# Editing a minibinder against pyridoxal phosphate homeostasis protein

The surface covered on this target, pyridoxal phosphate homeostasis protein from Actinomycetota, runs along an N-terminal helix and across neighbouring helix ends and loops. It offers nonpolar patches, exposed backbone and glutamates to the two helices of an 83-residue minibinder.

Target sequence: MTLDEQSDSITERVVEVQARVDSSTLASGRTLGSVKLIAATKTVPVANILTAIKAGITDLGENRAQELATKAPEVAAHSEVHWHFIGSLQRNKVKVLAPWVTLWHSIDRIELGETIARFAPKARVLIEVNVAAEPNKSGCQVTEAPSLVDALRDQGLAVAGLMAIPPPRSNESDPIRHFAALRILAESLDLTELSMGMTDDYELAISEGATMVRVGRGLFGDRPPGHPLRR

Starting binder: SEELERQLERLRELLRMVIKMILEVSEQIQERLRELRELSGGGNRRRRRRIRREIRMLQAMKAILYLIYYPLKKAYDEVEDEL

This is the structural model for those sequences.
């Protein structure tokens, strides 16, 4: 695939995904603009990010601190965008991210909030919740969320909502249950933002109240074919 | 059939036109955002308010274009499936 063909493909996919987000938003009974499409740019070259921005993307999400820190200055030379940090966050990476990140999605412990408050005072944050109670997965337990909200606010942070990465659909797991669980938890905490839903299920997440969806593969494509990979 | 192929090509042309309009509106939004950044240290309150209003109008135009795109793409896919 040539660079021109790849650029056209990204443009068409951005437009289609945004159109599906907007249609799903209206179907959920909410006004346009209630759901933010975040382009997940993990492993995506800057040229492809710029193509997505030209096609209308305003919000970018990165999983790794060094990738964000490298890409953000290059993108800023060409465009105005908002950066989201959506991956596992180590305290020692906060300093390098703080100049660029406008919303931190992956806060799951008090000491991470303390570090964010030091380098990005009054930062807007989401609490990552392990809604499926999966062992050895990131996110705080559901029962920990109320006290973590209080602790982060005491640190001066603006706690805007919750984030989750539920397990993929299987015979034992249906994402709709996890999306609903996150929404119910957020309601009980008087929080309004819900970062949930990805390439395979963002329309479902929107029907369950998502306010942010994170799409990577659906915009930029999959890894080359080979042996089957778990999604 | 020849009728379905003609219909598919017309839908493709309409989709390309909507995409082009989205790209143009997106660039205009970016231009206004750059203008705002350049004025951020100045005392141009009325001018900044006007630019913000223009951005909101452009964002609304973009949203309408996505709403137009969606049913056209569904119609395109339906015709393509019949071929």
């Amino acid at each position: 695939m040539t660079l021109d063909e790849q650029s056209d493909s990204i443009t068409e996919r951005v437009v289609e995904v945004q159109a599906r987000v907007d249609s799903s938003t209206l179907a959920s009974g909410r006004t346009l603009g209630s759901v933010k499409l975040i382009a997940a740019t993990k492993t995506v070259p800057v040229a492809n990010i710029l193509t997505a921005i030209k096609a209308g993307i305003t919000d970018l999400g990165e999983n790794r601190a060094q990738e964000l820190a490298t890409k953000a200055p290059e993108v800023a030379a060409h465009s105005e965008v908002h950066w989201h940090f959506i991956g596992s966050l180590q305290r020692n990476k906060v300093k390098v991210l703080a100049p660029w990140v406008t919303l931190w999605h992956s806060i799951d412990r008090i000491e991470l909030g303390e570090t964010i408050a030091r380098f990005a005072p009054k930062a807007r944050v989401l609490i990552e919740v392990n809604v499926a109670a999966e062992p050895n997965k990131s996110g705080c337990q559901v029962t920990e969320a109320p006290s973590l909200v209080d602790a982060l606010r005491d640190q001066g942070l603006a706690v805007a909502g919750l984030m989750a990465i539920p397990p993929p659909r299987s015979n034992e797991s249906d994402p709709i249950r996890h999306f609903a669980a996150l929404r119910i938890l957020a309601e009980s905490l008087d929080l309004t933002e819900l970062s949930m839903g990805m390439t395979d299920d963002y329309e479902l997440a929107i029907s369950e109240g998502a306010t942010m969806v994170r799409v990577g593969r659906g915009l930029f494509g999959d890894r080359p074919p080979g042996h089957p990979l778990r999604r | 059939s020849e009728e379905l192929e003609r219909q598919l090509e017309r839908l493709r042309e309409l989709l390309r036109m909507v995409i082009k309009m989205i790209l143009e509106v997106s660039e205009q939004i970016q231009e206004r955002l750059r203008e705002l950044r350049e004025l951020s240290g100045g005392g141009n309150r009325r001018r900044r308010r006007r630019i913000r209003r223009e951005i909101r109008m452009l964002q609304a135009m973009k949203a309408i274009l996505y709403l137009i795109y969606y049913p056209l793409k569904k119609a395109y896919d339906e015709v393509e499936d019949e071929l």

All structures and outcomes here come from computational assessment of the interface, with nothing measured experimentally. Each round edits the incumbent, the best design so far, and is judged against it.

## Round 1: p.Ile19Gln

With p.Ile19Gln, the design ranks far worse. Binder Ile19 rests against target Val15, whereas the variant has no reliable pose. A polar amide probably suits this nonpolar contact poorly.

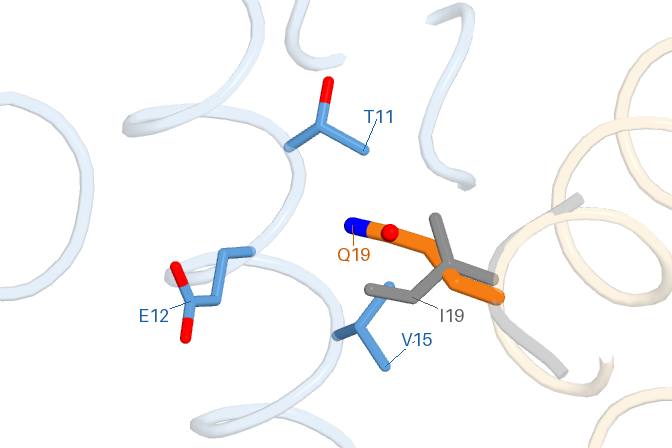
The p.Ile19Gln site, with the old side chain gray, the new one orange, and target Thr11, Glu12 and Val15 blue. Only one of the repeated predictions is pictured each time, with dashes for its possible hydrogen bonds; some don't hold up in repeat predictions, and the text doesn't count them.

## Round 2: p.Arg37Gly

The edit p.Arg37Gly makes the modelled interaction much weaker. Binder Arg37 lies against target Glu80 and forms a salt bridge with it. Glycine supplies neither charge nor bulk, and the binder's placement becomes uncertain.

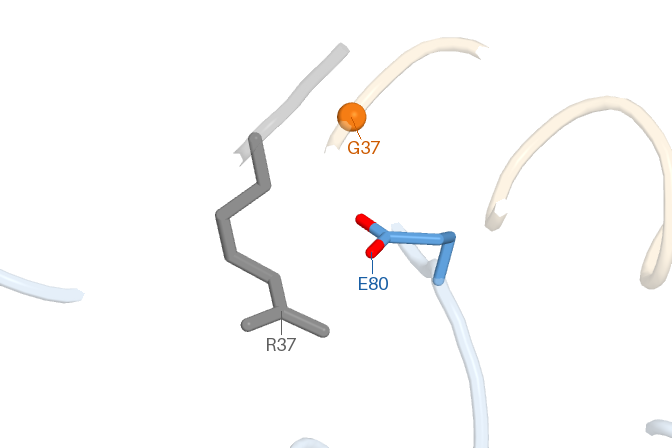
The p.Arg37Gly site beside target Glu80.

## Round 3: p.Ile19Arg + p.Ile22Met + p.Leu33Arg + p.Tyr66Phe

This combination ranks far worse and yields no dependable pose. In the incumbent, binder Ile19, Ile22 and Tyr66 surround target Val15, while binder Leu33 meets target Glu80. Charge beside the valine may hurt, as may losing the tyrosine's hydrogen bond to the target Ala55 backbone, but the effects cannot be separated.

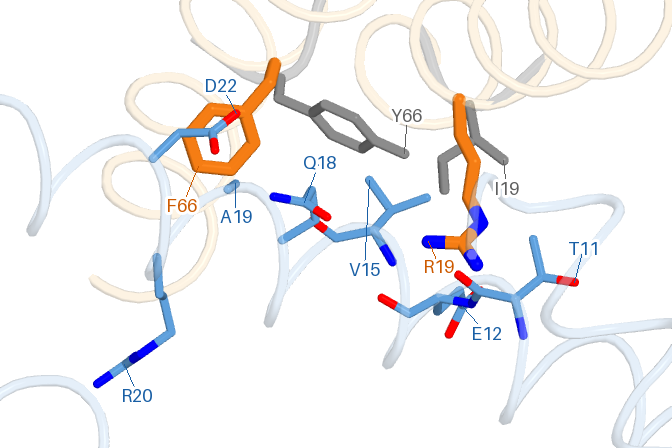
Edits p.Tyr66Phe + p.Ile19Arg, overlaid on the incumbent's pose near target Val15, Gln18 and Ala19.

## Round 4: p.Arg37Leu

The modelled interaction gets much weaker with p.Arg37Leu. Leucine offers bulk but cannot form a salt bridge with target Glu80, and no convincing pose emerges. Alongside the glycine result, this suggests that arginine's charge and reach matter.

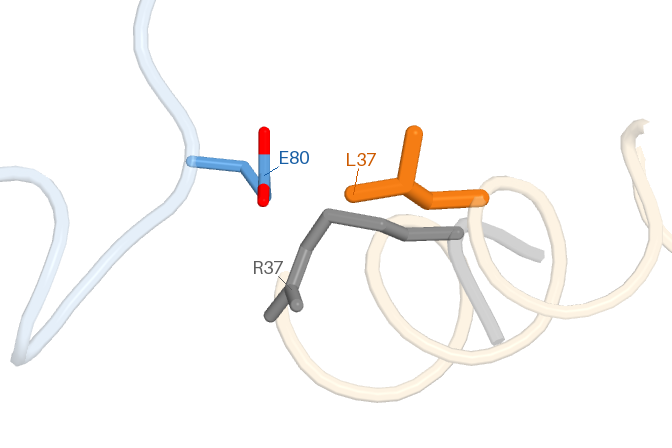
The p.Arg37Leu site beside target Glu80.

## Round 5: p.Ser26Gln + p.Tyr66His + p.Leu67Glu + p.Tyr70Gln

Together these edits rank far worse, leaving the pose unresolved. Binder Ser26 originally grazes target residues 53–56, the tyrosines flank target Ala19, and binder Leu67 meets target Leu26 and Leu32. Making this face more polar plausibly spoils its packing, though no single edit can be blamed.

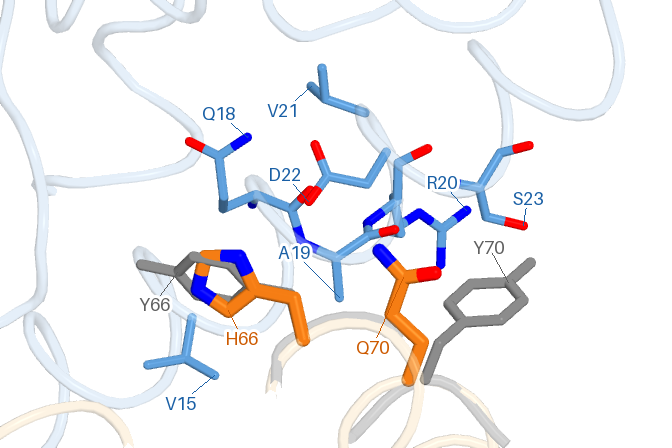
Edits p.Tyr66His + p.Tyr70Gln, overlaid on the incumbent's pose near target Val15, Ala19 and Ser23.

## Round 6: p.Ala63Met

The p.Ala63Met variant ranks better and becomes the incumbent. Alanine scarcely reaches target Asp22 and Leu32, whereas methionine settles against that leucine, apparently filling spare room with its flexible, nonpolar chain. Binder Leu23 also gains contact with target Lys54.

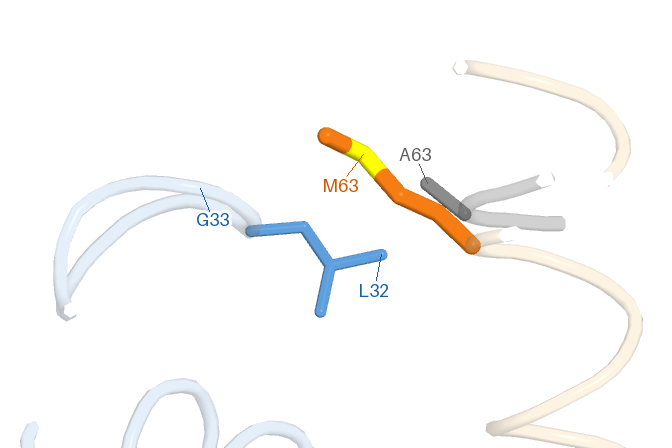
The p.Ala63Met site beside target Leu32 and Gly33.

## Round 7: p.Lys73Arg

Introducing p.Lys73Arg leaves the modelled interaction much weaker. Binder Lys73 contacts target Glu16 and forms a salt bridge with it, while the variant cannot be placed reliably. Arginine keeps the charge, so its shape may fit poorly in this particular design.

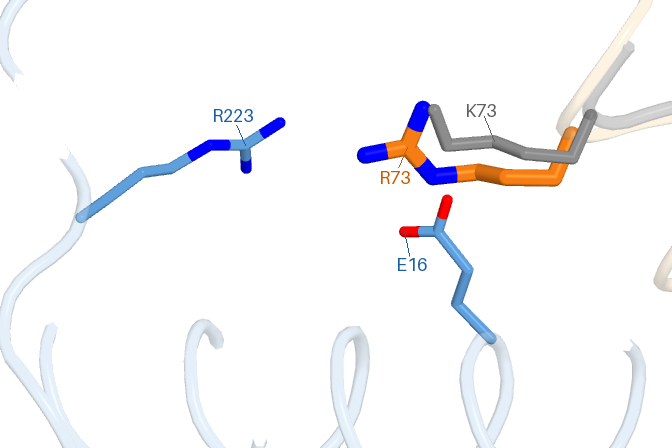
Edit p.Lys73Arg, overlaid on the incumbent's pose near target Glu16 and Arg223.

## Round 8: p.Arg34Ala + p.Lys62Pro + p.Tyr76Phe + p.Leu83Glu

This set ranks far worse, without a trustworthy pose. Binder Lys62 hydrogen-bonds to the target Gly56 backbone, while the other replaced residues make little or no contact. Proline cannot supply that bond and may distort the second helix, making it a plausible but unproven cause.

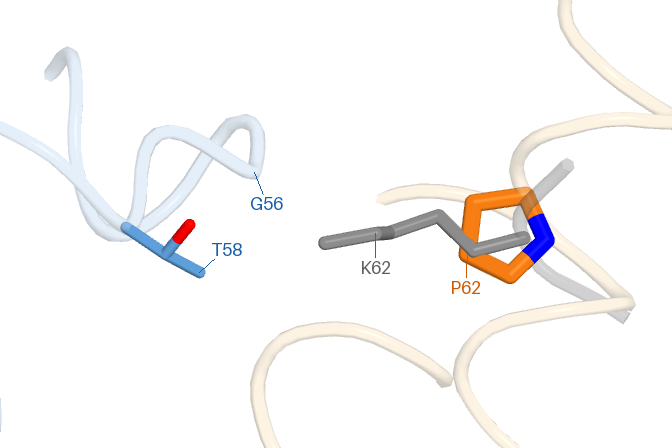
The p.Lys62Pro site beside target Gly56 and Thr58.

## Round 9: p.Arg34Phe

The modelled interaction gets stronger with p.Arg34Phe, which is carried forward. Arginine only brushes target His78 and Glu80, whereas phenylalanine lies against both and Ser79, suggesting that this patch suits a flat ring. Binder Arg37 gains a hydrogen bond to the target Ala76 backbone, and binder Lys73 and Tyr76 now rest on target Pro228.

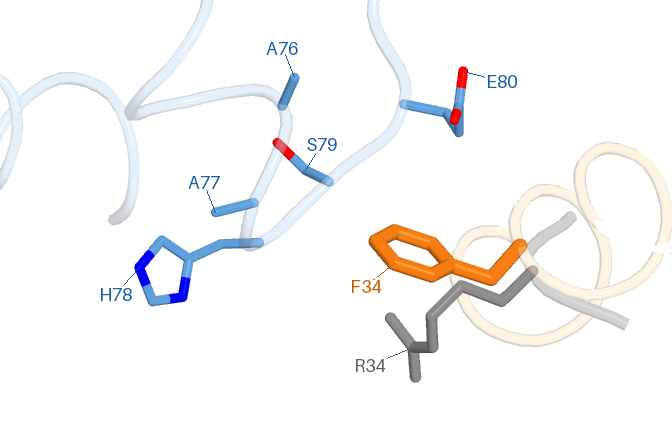
The p.Arg34Phe site along target Ala76 to Glu80.

## Round 10: p.Lys73Arg

On the new incumbent, p.Lys73Arg again ranks far worse. The binder's lysine now meets target Pro228 as well as pairing with target Glu16. Arginine once more leaves the pose uncertain, so matching the charge appears insufficient here.

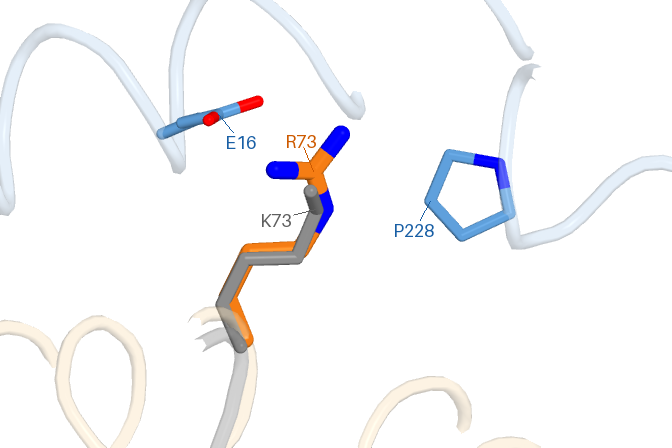
Edit p.Lys73Arg, overlaid on the incumbent's pose near target Glu16 and Pro228.

## Round 11: p.Gln30Glu + p.Tyr66Thr + p.Tyr69Phe + p.Glu80Tyr

These edits make the modelled interaction much weaker. Binder position 30 loses its hydrogen bond to the target Glu80 backbone, and binder position 66 loses target Val15 and the bond to Ala55. Binder Phe69 retains the tyrosine's contacts and binder Tyr80 reaches target His227, but binder Leu33 and Phe34 lose packing. The losses seem to outweigh the gains.

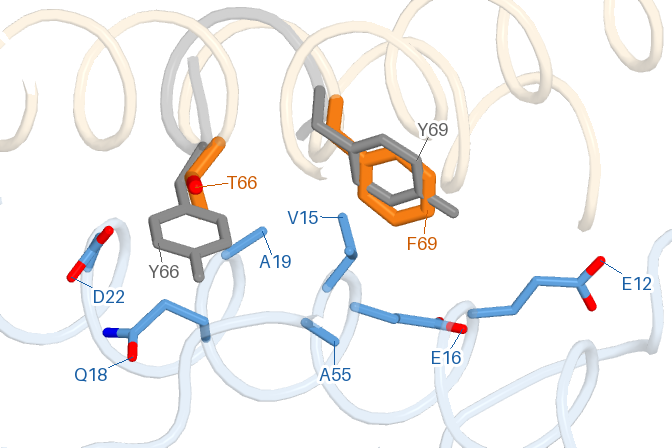
Edits p.Tyr66Thr + p.Tyr69Phe near target Val15, Glu16, Ala19 and Ala55.

## Round 12: p.Leu15Phe

With p.Leu15Phe, the design ranks worse. Neither side chain touches the target steadily, so the effect is probably indirect: binder Lys73 loses its salt bridge to target Glu16, and binder Tyr76 its packing against target Pro228.

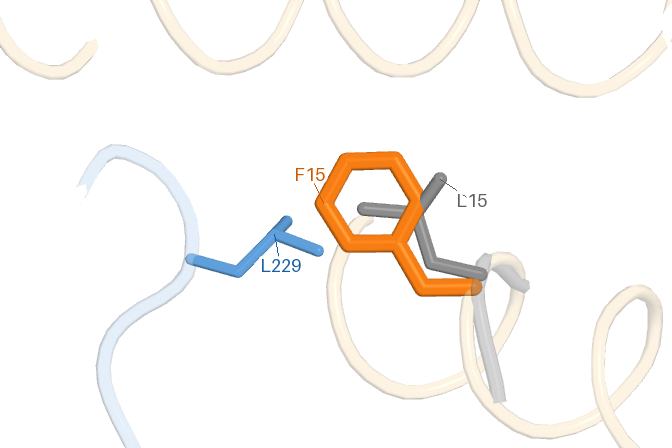
The p.Leu15Phe site with target Leu229.

## Round 13: p.Ser26Asp

A much weaker modelled interaction follows p.Ser26Asp. The binder's serine sits lightly against target Ile53 to Gly56, and the variant finds no credible pose. A larger, charged group may be hard to accommodate so near the target backbone.

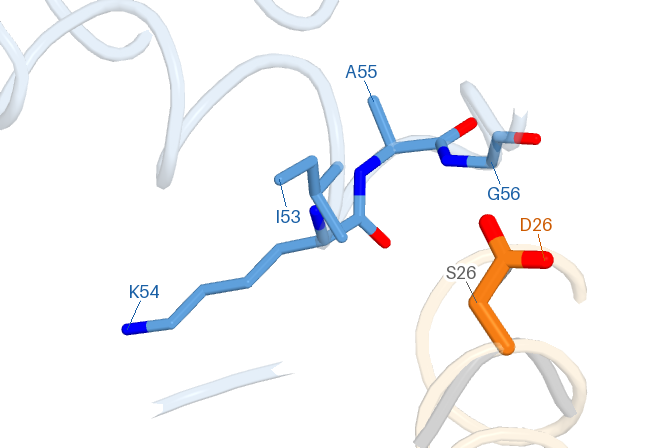
Edit p.Ser26Asp, overlaid on the incumbent's pose near target Ile53 to Gly56.

## Round 14: p.Ile19Ala

The p.Ile19Ala variant ranks far worse, its placement uncertain. Alanine is nonpolar but lacks isoleucine's reach toward target Val15. Considered with glutamine, it suggests that this position needs both bulk and hydrophobicity.

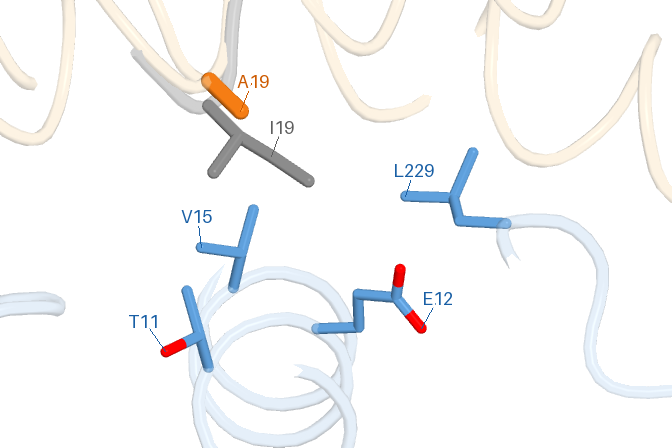
Edit p.Ile19Ala, overlaid on the incumbent's pose near target Thr11, Glu12 and Val15.

## Round 15: p.Tyr69Phe

After p.Tyr69Phe, the modelled interaction is much weaker. Either ring contacts target Val15 and Glu16, yet the binder shifts, and its Gln30 and Leu33 lose contacts at target Ser79 and Glu80. The local contacts do not explain why the hydroxyl matters.

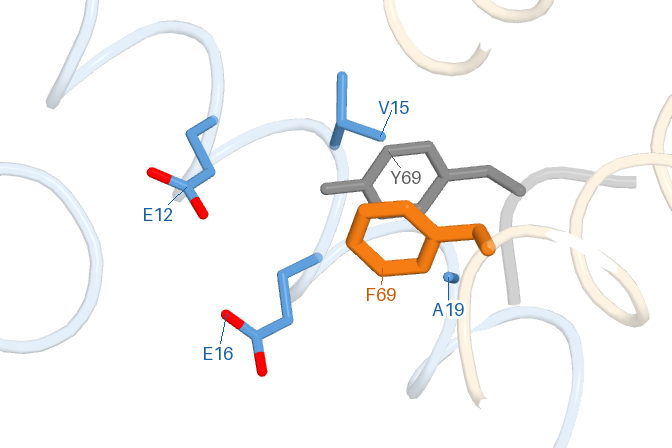
The p.Tyr69Phe site beside target Val15 and Glu16.

## Round 16: p.Arg16Asp

The charge reversal p.Arg16Asp ranks far worse. Arginine merely skims target Leu229, whereas aspartate lies near the similarly charged target Glu12. Repulsion may contribute to the accompanying shift, in which binder Ile19 trades target Val15 for Glu12 and binder Gln30 loses its bond to the target backbone.

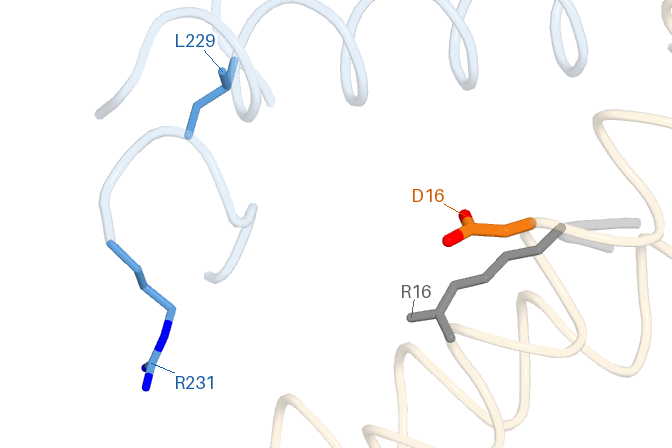
The p.Arg16Asp site with target Leu229 and Arg231.

## Round 17: p.Glu24Asp

The ranking is essentially unchanged by p.Glu24Asp, and the incumbent stays. Neither acid contacts the target steadily, which probably explains the tolerance. Binder Lys73 and Tyr76 lose packing against target Pro228, while the tyrosine gains target Leu229.

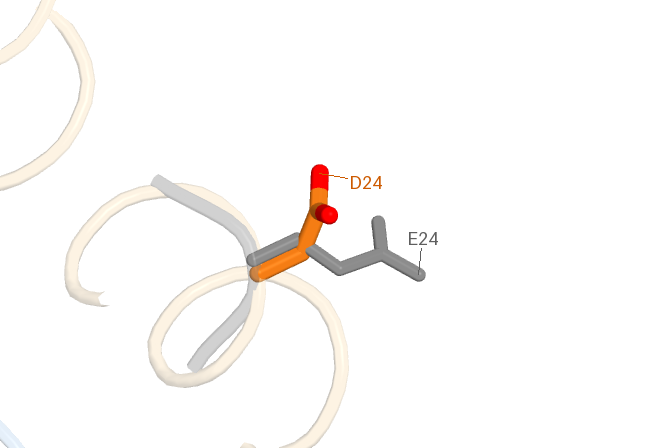
The p.Glu24Asp site, with no target residue near enough to draw.

## Round 18: p.Glu38Ala + p.Ile55Val + p.Lys62Arg + p.Lys73Arg

This combination ranks better and becomes the incumbent. Binder positions 38 and 55 have no steady target contact before or after. Binder Arg62 rests against target Gly56 in place of lysine's hydrogen bond, and binder Ser26 gains a hydrogen bond to the target Lys54 backbone. Binder Arg73 gives up the salt bridge and only grazes target Glu16, His227 and Pro228. Since p.Lys73Arg alone ranks far worse, its companions apparently compensate, though which of them does so is unknown.

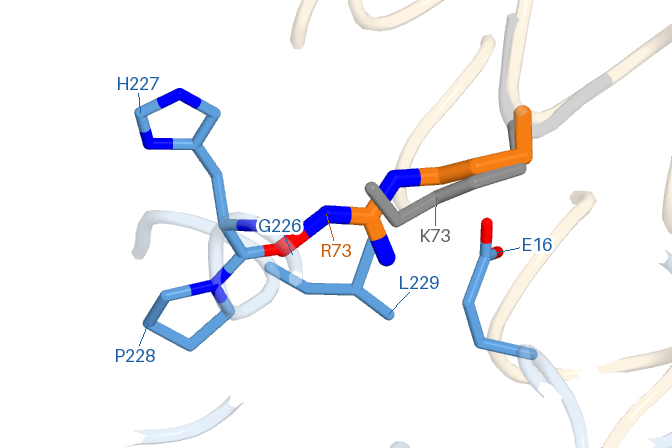
The p.Lys73Arg site near target Glu16, His227 and Pro228.

## The resulting design

The best design carries p.Arg34Phe + p.Glu38Ala + p.Ile55Val + p.Lys62Arg + p.Ala63Met + p.Lys73Arg. It ranks far better than the starting binder, with a confidently predicted interface.

Final sequence: SEELERQLERLRELLRMVIKMILEVSEQIQERLFELRALSGGGNRRRRRRIRREVRMLQAMRMILYLIYYPLRKAYDEVEDEL

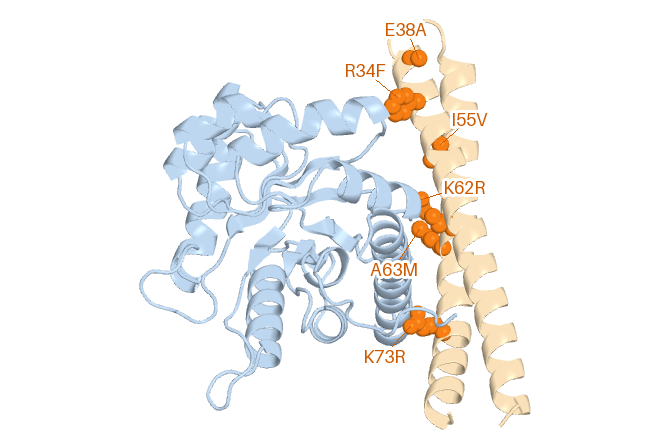
The whole final complex, with the target pale blue, the binder pale orange and side chains that differ from the start as orange spheres.

## What this target wants from a binder

Along the target's N-terminal helix, the predictions favor nonpolar and aromatic cover. Binder Ile19, Ile22, Tyr66 and Tyr69 surround target Val15, flanked by binder Leu23 and Tyr70. Long hydrophobic side chains at binder positions 63 and 67 suit target Leu32.

Around target Glu80, they favor a binder with arginine at 37 for the salt bridge, an aromatic ring at 34, leucine at 33 and glutamine at 30 to bond with the backbone. Near target Lys54 and Gly56, the best design uses a small, neutral serine at 26 and a long basic side chain at 62.

The predictions argue against shrinking binder position 19 or making it polar, placing aspartate at 16 or 26, enlarging Leu15 to phenylalanine, and removing Arg37 or the Tyr69 hydroxyl. Even conservative edits call for care: arginine at binder position 73 is disfavored alone and tolerated only alongside other edits.